Designing a minibinder against a Corynebacterium DUF6457 domain-containing protein

Target sequence: MQPSSETSFTVDTTPSKNNEAEKMQKMYQWLDTVCTELDIDPDILAEVVPHLLNLTRDVAHGPSRPAAPMTSFLLGLAAGRSGTSTDDWAESTLVNALHLQEIIAKNYPEAK

Starting binder, 64 residues: MSFREMFELYERLSGRDPRQQAFIRLFRYVLENADDGSPRYRRQARRAFRILARRARARARRAA

Here is the predicted structure of the unmutated complex.
């Protein structure tokens, strides 16, 4: 390891990538446990989680950081009421997440 | 493929299920608005379309 890697951009190149992959792996391991305990088919996770992460990031940076987990809960409530199949839940979650992101972009412009 | 073309394909794949009429209108609105969105939002909209189109095709095959 280079001693000059003490500068922030060089020291974080490799550990930062491993750290983020590790965080994602730990997240999916936990979510798999949650799906088991709640009797939810985990196959939906790979499809919806990236969109939920993007939505919650936008909620945290626009409206309010504590609103992010609460927005995700409300999406789950809407998905559960939309139908009984995994197709129904995926459709509701993906489209509603995009819709809310459009609302955030309009009401909380990114340019500052 | 444009977002209009993506919606039209999804609509064909979904058939005329009455339960999907309100959803199809919302999805059309979302995809049309994504046309003016940031590059990140456009990538997300394309990913959502691919997922939903795949599921619609699989659903149609199960019904056949």

The site on the target is almost entirely helical. It combines a hydrophobic patch (L94, V95, L98) with acidic residues (including E47, D58, D87, E91 and E102) and polar ones (H51, N54, H99, Q101). The starting binder meets it mainly through helix 2, which offers nonpolar side chains, and helix 3, which is rich in arginine. All structures and outcomes here are computed rather than measured, and real binding may differ.

Each variant is compared with the parent sequence, meaning the best design up to that point. Mutations are always in the binder.

1. Q: V30 in helix 2 rests against target L98 and H99, while R55 in helix 3 forms salt bridges with target E47 and D87 and touches A90. What do V30I and R55H do together? A: Computed binding goes down, and the binder can no longer be placed reliably. Extra bulk at position 30 or lost charge at 55 could be responsible, but this variant cannot separate the two.

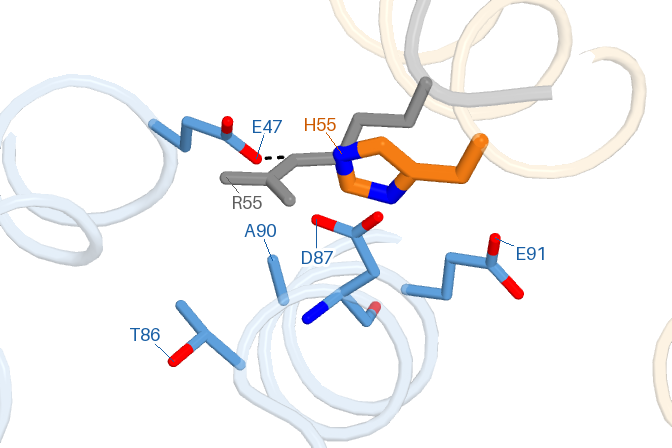
R55H near target E47, D87, A90 and E91, with the old side chain in gray, the new one in orange and target residues in blue. Throughout, dashed lines are the polar contacts of just the one model drawn; the description keeps to bonds found in a majority of the models.

2. Q: R40 in helix 3 hydrogen-bonds to target N54 and pairs with D58, but also lies near the target's positive R57. How does the charge reversal R40D fare? A: It is predicted to be deleterious, with no dependable binding mode. Aspartate probably trades attraction to target D58 for repulsion, outweighing any relief near R57.

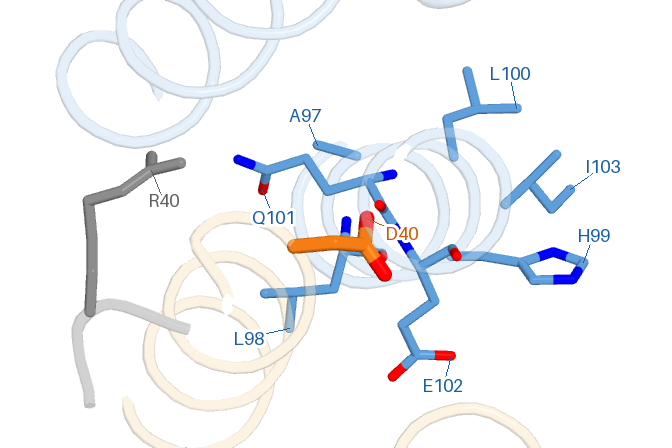
R40D overlaid on the parent's pose, with target residues A97 through I103.

3. Q: R59 in helix 3 makes salt bridges to target D87 and E91. What follows from R59V? A: The result is a predicted loss. The binder's position becomes uncertain, plausibly because a short, neutral valine cannot engage either carboxylate.

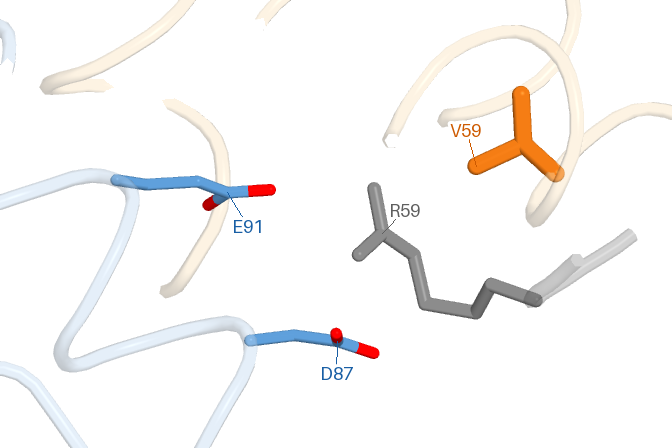
R59V overlaid on the parent's pose, beside target D87 and E91.

4. Q: F27 in helix 2 lies against target V95. What is the effect of F27V? A: This mutation is expected to reduce affinity, and no clear docking emerges. Valine is still hydrophobic, but it may be too small to reach the surface that the ring covers.

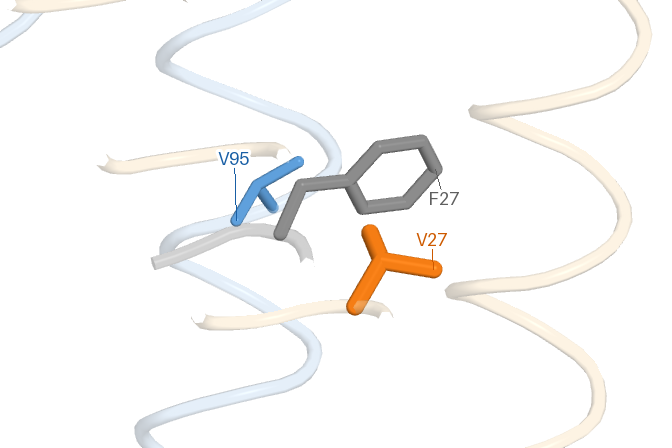
F27V overlaid on the parent's pose, next to target V95.

5. Q: Binder V30 contacts target L98 and H99. How does V30L, made alone, compare with the parent sequence? A: It underperforms in silico and yields no trustworthy complex. Both variants that enlarge this residue lose ground, which suggests limited room, although the isoleucine comes with a second mutation.

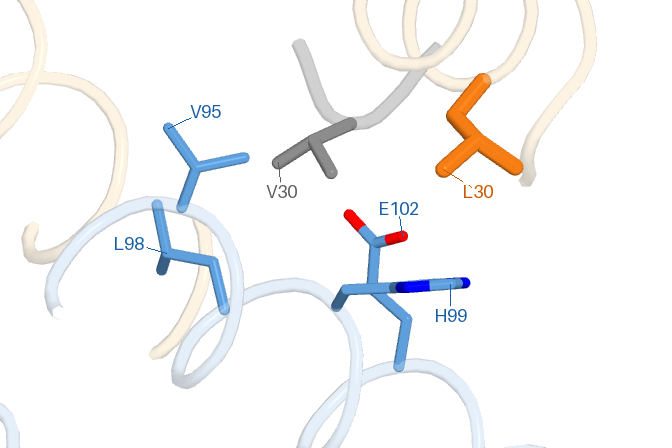
V30L overlaid on the parent's pose, among target V95, L98, H99 and E102.

6. Q: A34 in helix 2 only grazes target E102. What happens with A34L? A: Computed binding drops, and the arrangement of the two chains is unresolved. No contacts are available to explain this, though a larger nonpolar group may be a poor neighbor for a carboxylate.

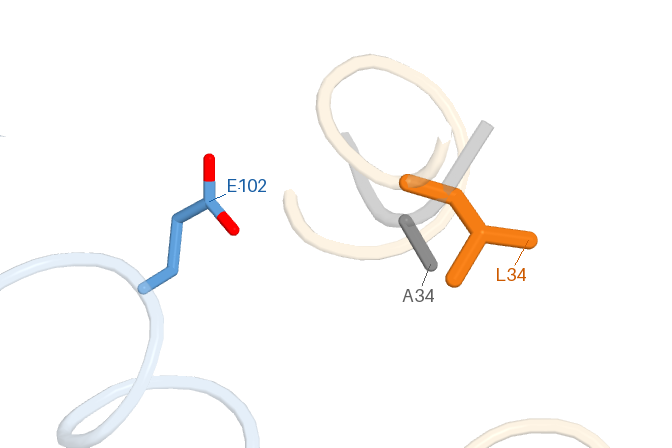
A34L and target E102.

7. Q: G37, in the loop between helices 2 and 3, has no consistent contact with the target. What does G37Y do? A: It brings a predicted gain and joins the parent sequence. Y37 leans on target E102 and hydrogen-bonds to it, probably giving the loop an anchor that glycine cannot supply. Elsewhere, binder R19 and Q20 pick up target E91, while binder L26 loses target V95 and H99 and binder F27 loses V95, so the benefit may not be purely local.

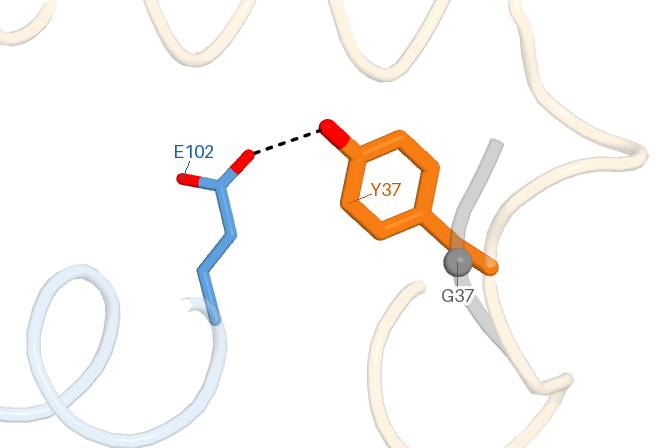
G37Y and target E102.

8. Q: In the parent carrying Y37, binder R55 pairs with target E47 and D87 and lies against D87 and A90. How does R55H fare alone? A: It is predicted to be beneficial and is carried forward. H55 hydrogen-bonds to target E47 and E91 and nestles against D87 and E91. Binder R59 shifts its salt bridge from target D87 to E91, and binder R62 loses its bridge to D87. A compact polar ring may fit among these acids better than a long arginine. The loss in variant 1 could therefore reflect V30I or the different parent.

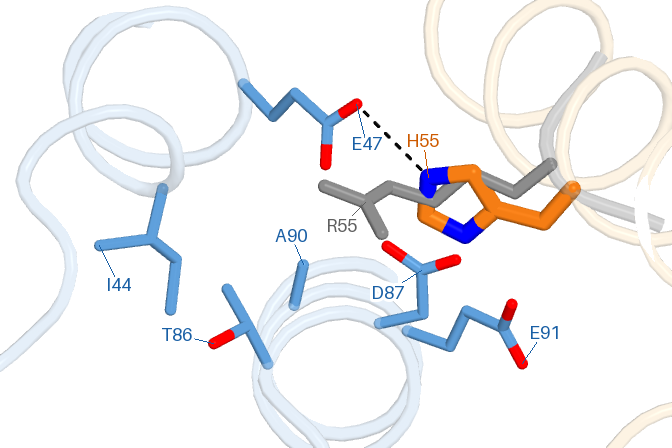
R55H among target E47, D87, A90 and E91.

9. Q: I51 in helix 3 touches target E47 and L94. What comes of removing a methyl group with I51V? A: Affinity is expected to fall. V51 keeps both partners, but binder R47 loses hydrogen bonds to target H51 and the E47 backbone, while binder Q44 gains one to target N54. Isoleucine may fill the space in a way that keeps nearby R47 well seated.

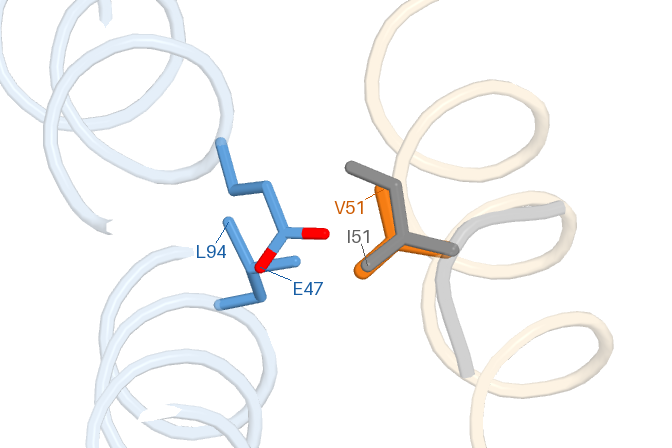
I51V with target E47 and L94.

10. Q: Y41 in helix 3 sits against target L98 and Q101 and hydrogen-bonds to the L98 backbone. What is the outcome of Y41L? A: There is a large predicted loss, and the binder has no reliable placement. Leucine lacks both the flat ring and the hydroxyl, so the tyrosine's combination of packing and hydrogen bonding probably matters.

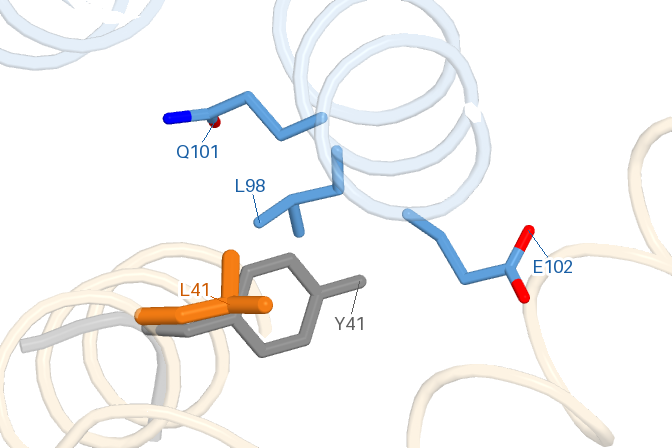
Y41L with target L98, Q101 and E102.

11. Q: L26 in helix 2 now contacts target L98. How does L26F compare? A: Computed binding goes up sharply, and F26 enters the parent sequence. Its ring spans target V95, L98 and H99. Binder F27 regains target V95, binder F23 meets target E91, and binder R19 bonds to the target's D88 backbone, although binder Q20 and Q44 give up contacts with target E91 and H51, respectively. Fuller coverage of the hydrophobic patch is the likely source of the gain.

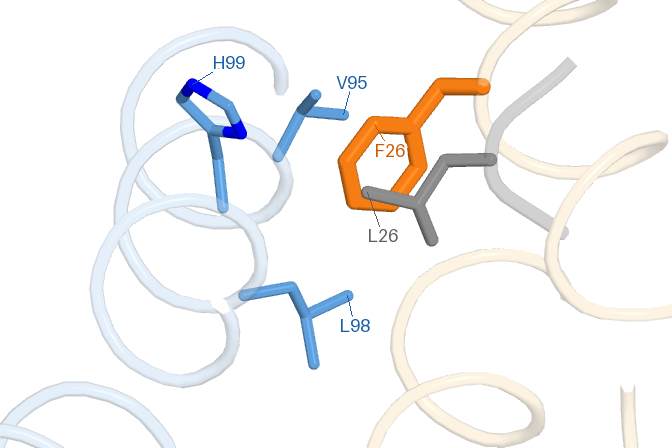
L26F with target V95, L98 and H99.

12. Q: The neighboring binder residue, F27, covers target V95 and L98. What does F27E do? A: It is predicted to be strongly deleterious, leaving no well-defined complex. Burying a carboxylate against nonpolar side chains is costly. Together with F27V, this suggests that the position needs both size and hydrophobicity.

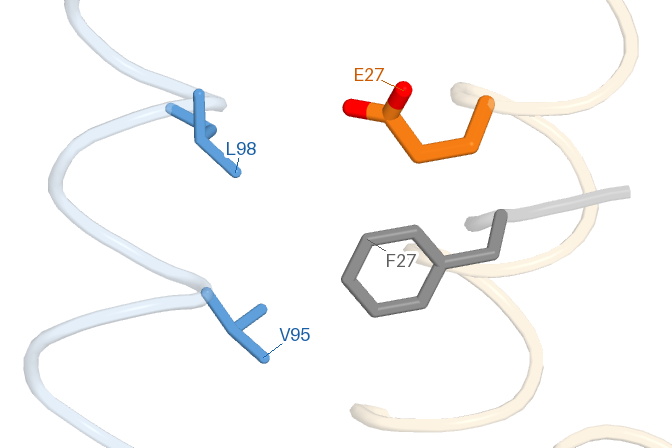
F27E with target V95 and L98.

13. Q: With F26 in place, binder I51 still touches target E47 and L94. How does I51V fare in this background? A: It again underperforms in silico. Valine retains those contacts, and binder Q44 and A45 gain contacts with target N54 and L98, respectively. However, binder R47 loses its bonds to the target backbone at A46 and E47, and binder R40 loses its bond to target N54. The repeated disturbance of R47 supports an indirect role for isoleucine.

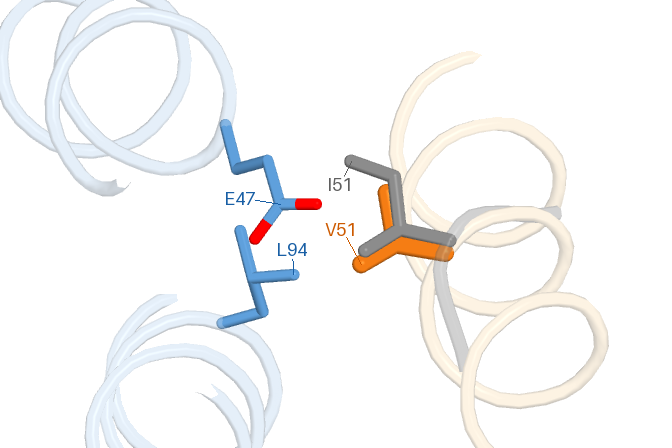
I51V beside target E47 and L94.

14. Q: F23 in helix 2 rests on target E91 and V95. What follows from F23P? A: The mutation is expected to reduce affinity. P23 makes no lasting contact, and binder R19 lets go of target D88 and E91, despite some new contacts along helix 3. Proline removes the aromatic surface and, lacking a backbone NH, may also distort helix 2.

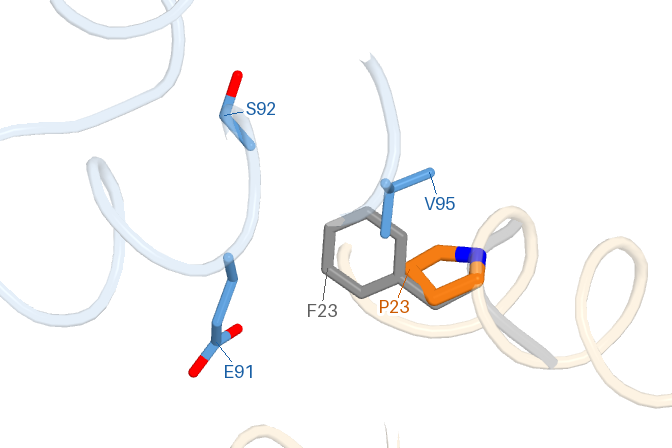
F23P with target E91, S92 and V95.

15. Q: L9 in helix 1 has no regular target partner, while binder F23 contacts target E91 and V95. What do L9E and F23Y do together? A: The variant outperforms its parent in silico, and both mutations are kept. Y23 preserves the ring's contacts and adds a hydrogen bond to the backbone of target S92, whereas E9 stays out of the interface. Binder R19 moves its backbone bond from target D88 to S82 and loses its E91 salt bridge, and binder Q44 replaces R40 in bonding to target N54. The new hydroxyl is a plausible cause, but neither mutation is tested alone.

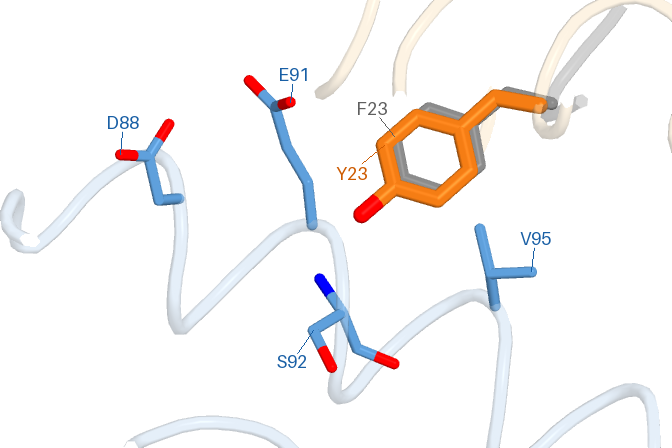
F23Y with target D88, E91, S92 and V95.

16. Q: A22 in helix 2 makes no persistent contact with the target. What is the effect of A22R? A: It is predicted to be neutral, so the parent keeps alanine. R22 hydrogen-bonds to target N96, and binder A48 meets target L94. A bond at the edge of the site may barely repay the cost of ordering and desolvating a long side chain.

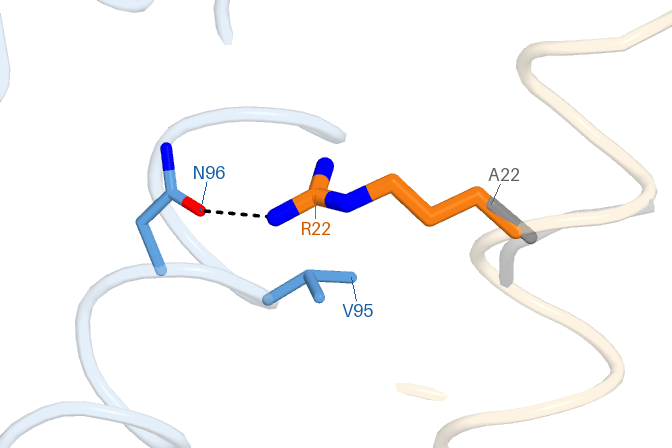
A22R with target V95 and N96.

17. Q: Binder R40 pairs with target D58 close to R57, and binder H55 hydrogen-bonds to target E47, D87 and E91. How do R40Y and H55K fare together? A: Computed binding goes down, and neither is kept. Y40 touches target N54 and hydrogen-bonds to D58 and Q101. K55 forms salt bridges with target E47 and D87 and still touches E91, but without a hydrogen bond. Losing either the D58 salt bridge or histidine's bonding pattern could explain the result, and the pair does not show which.

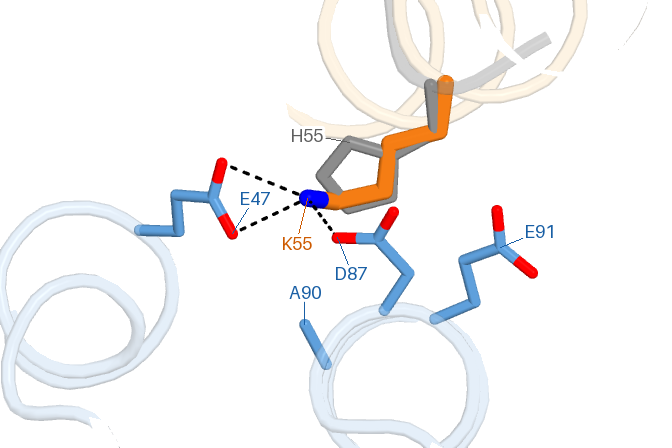
H55K with target E47, D87, A90 and E91.

The best design overall is variant 15, which carries L9E, F23Y, L26F, G37Y and R55H. It shows a large predicted gain over the start, and its interface is modelled with confidence.

Final sequence: MSFREMFEEYERLSGRDPRQQAYIRFFRYVLENADDYSPRYRRQARRAFRILARHARARARRAA

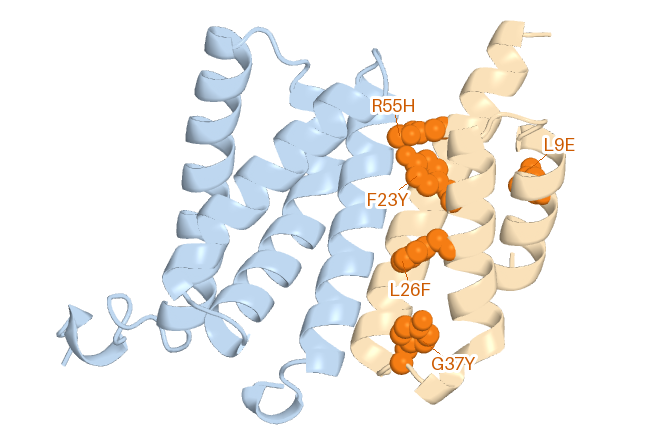
The whole final complex, with the target in pale blue, the binder in pale orange and side chains that differ from the start as orange spheres.

Against this target, the predictions favor an aromatic face on binder helix 2. F26 and F27 cover target V95 and L98, and a ring at binder position 23 lies over target E91 and V95. They also favor tyrosines that both pack and hydrogen-bond, with binder Y37 at target E102 and binder Y41 at target L98 and Q101. The largest computed effects come at positions 26, 27 and 41.

Along helix 3, the predictions favor isoleucine at 51 against target L94, and arginine at 40 and 59 opposite target D58 and E91. At 55, histidine is preferred to arginine, so an acidic neighborhood does not always call for a full positive charge. They disfavor an acid at 27 or 40, valine at 27, 51 or 59, leucine at 30, 34 or 41, and proline at 23. An extra hydrogen bond at the rim, as from position 22, need not improve predicted binding.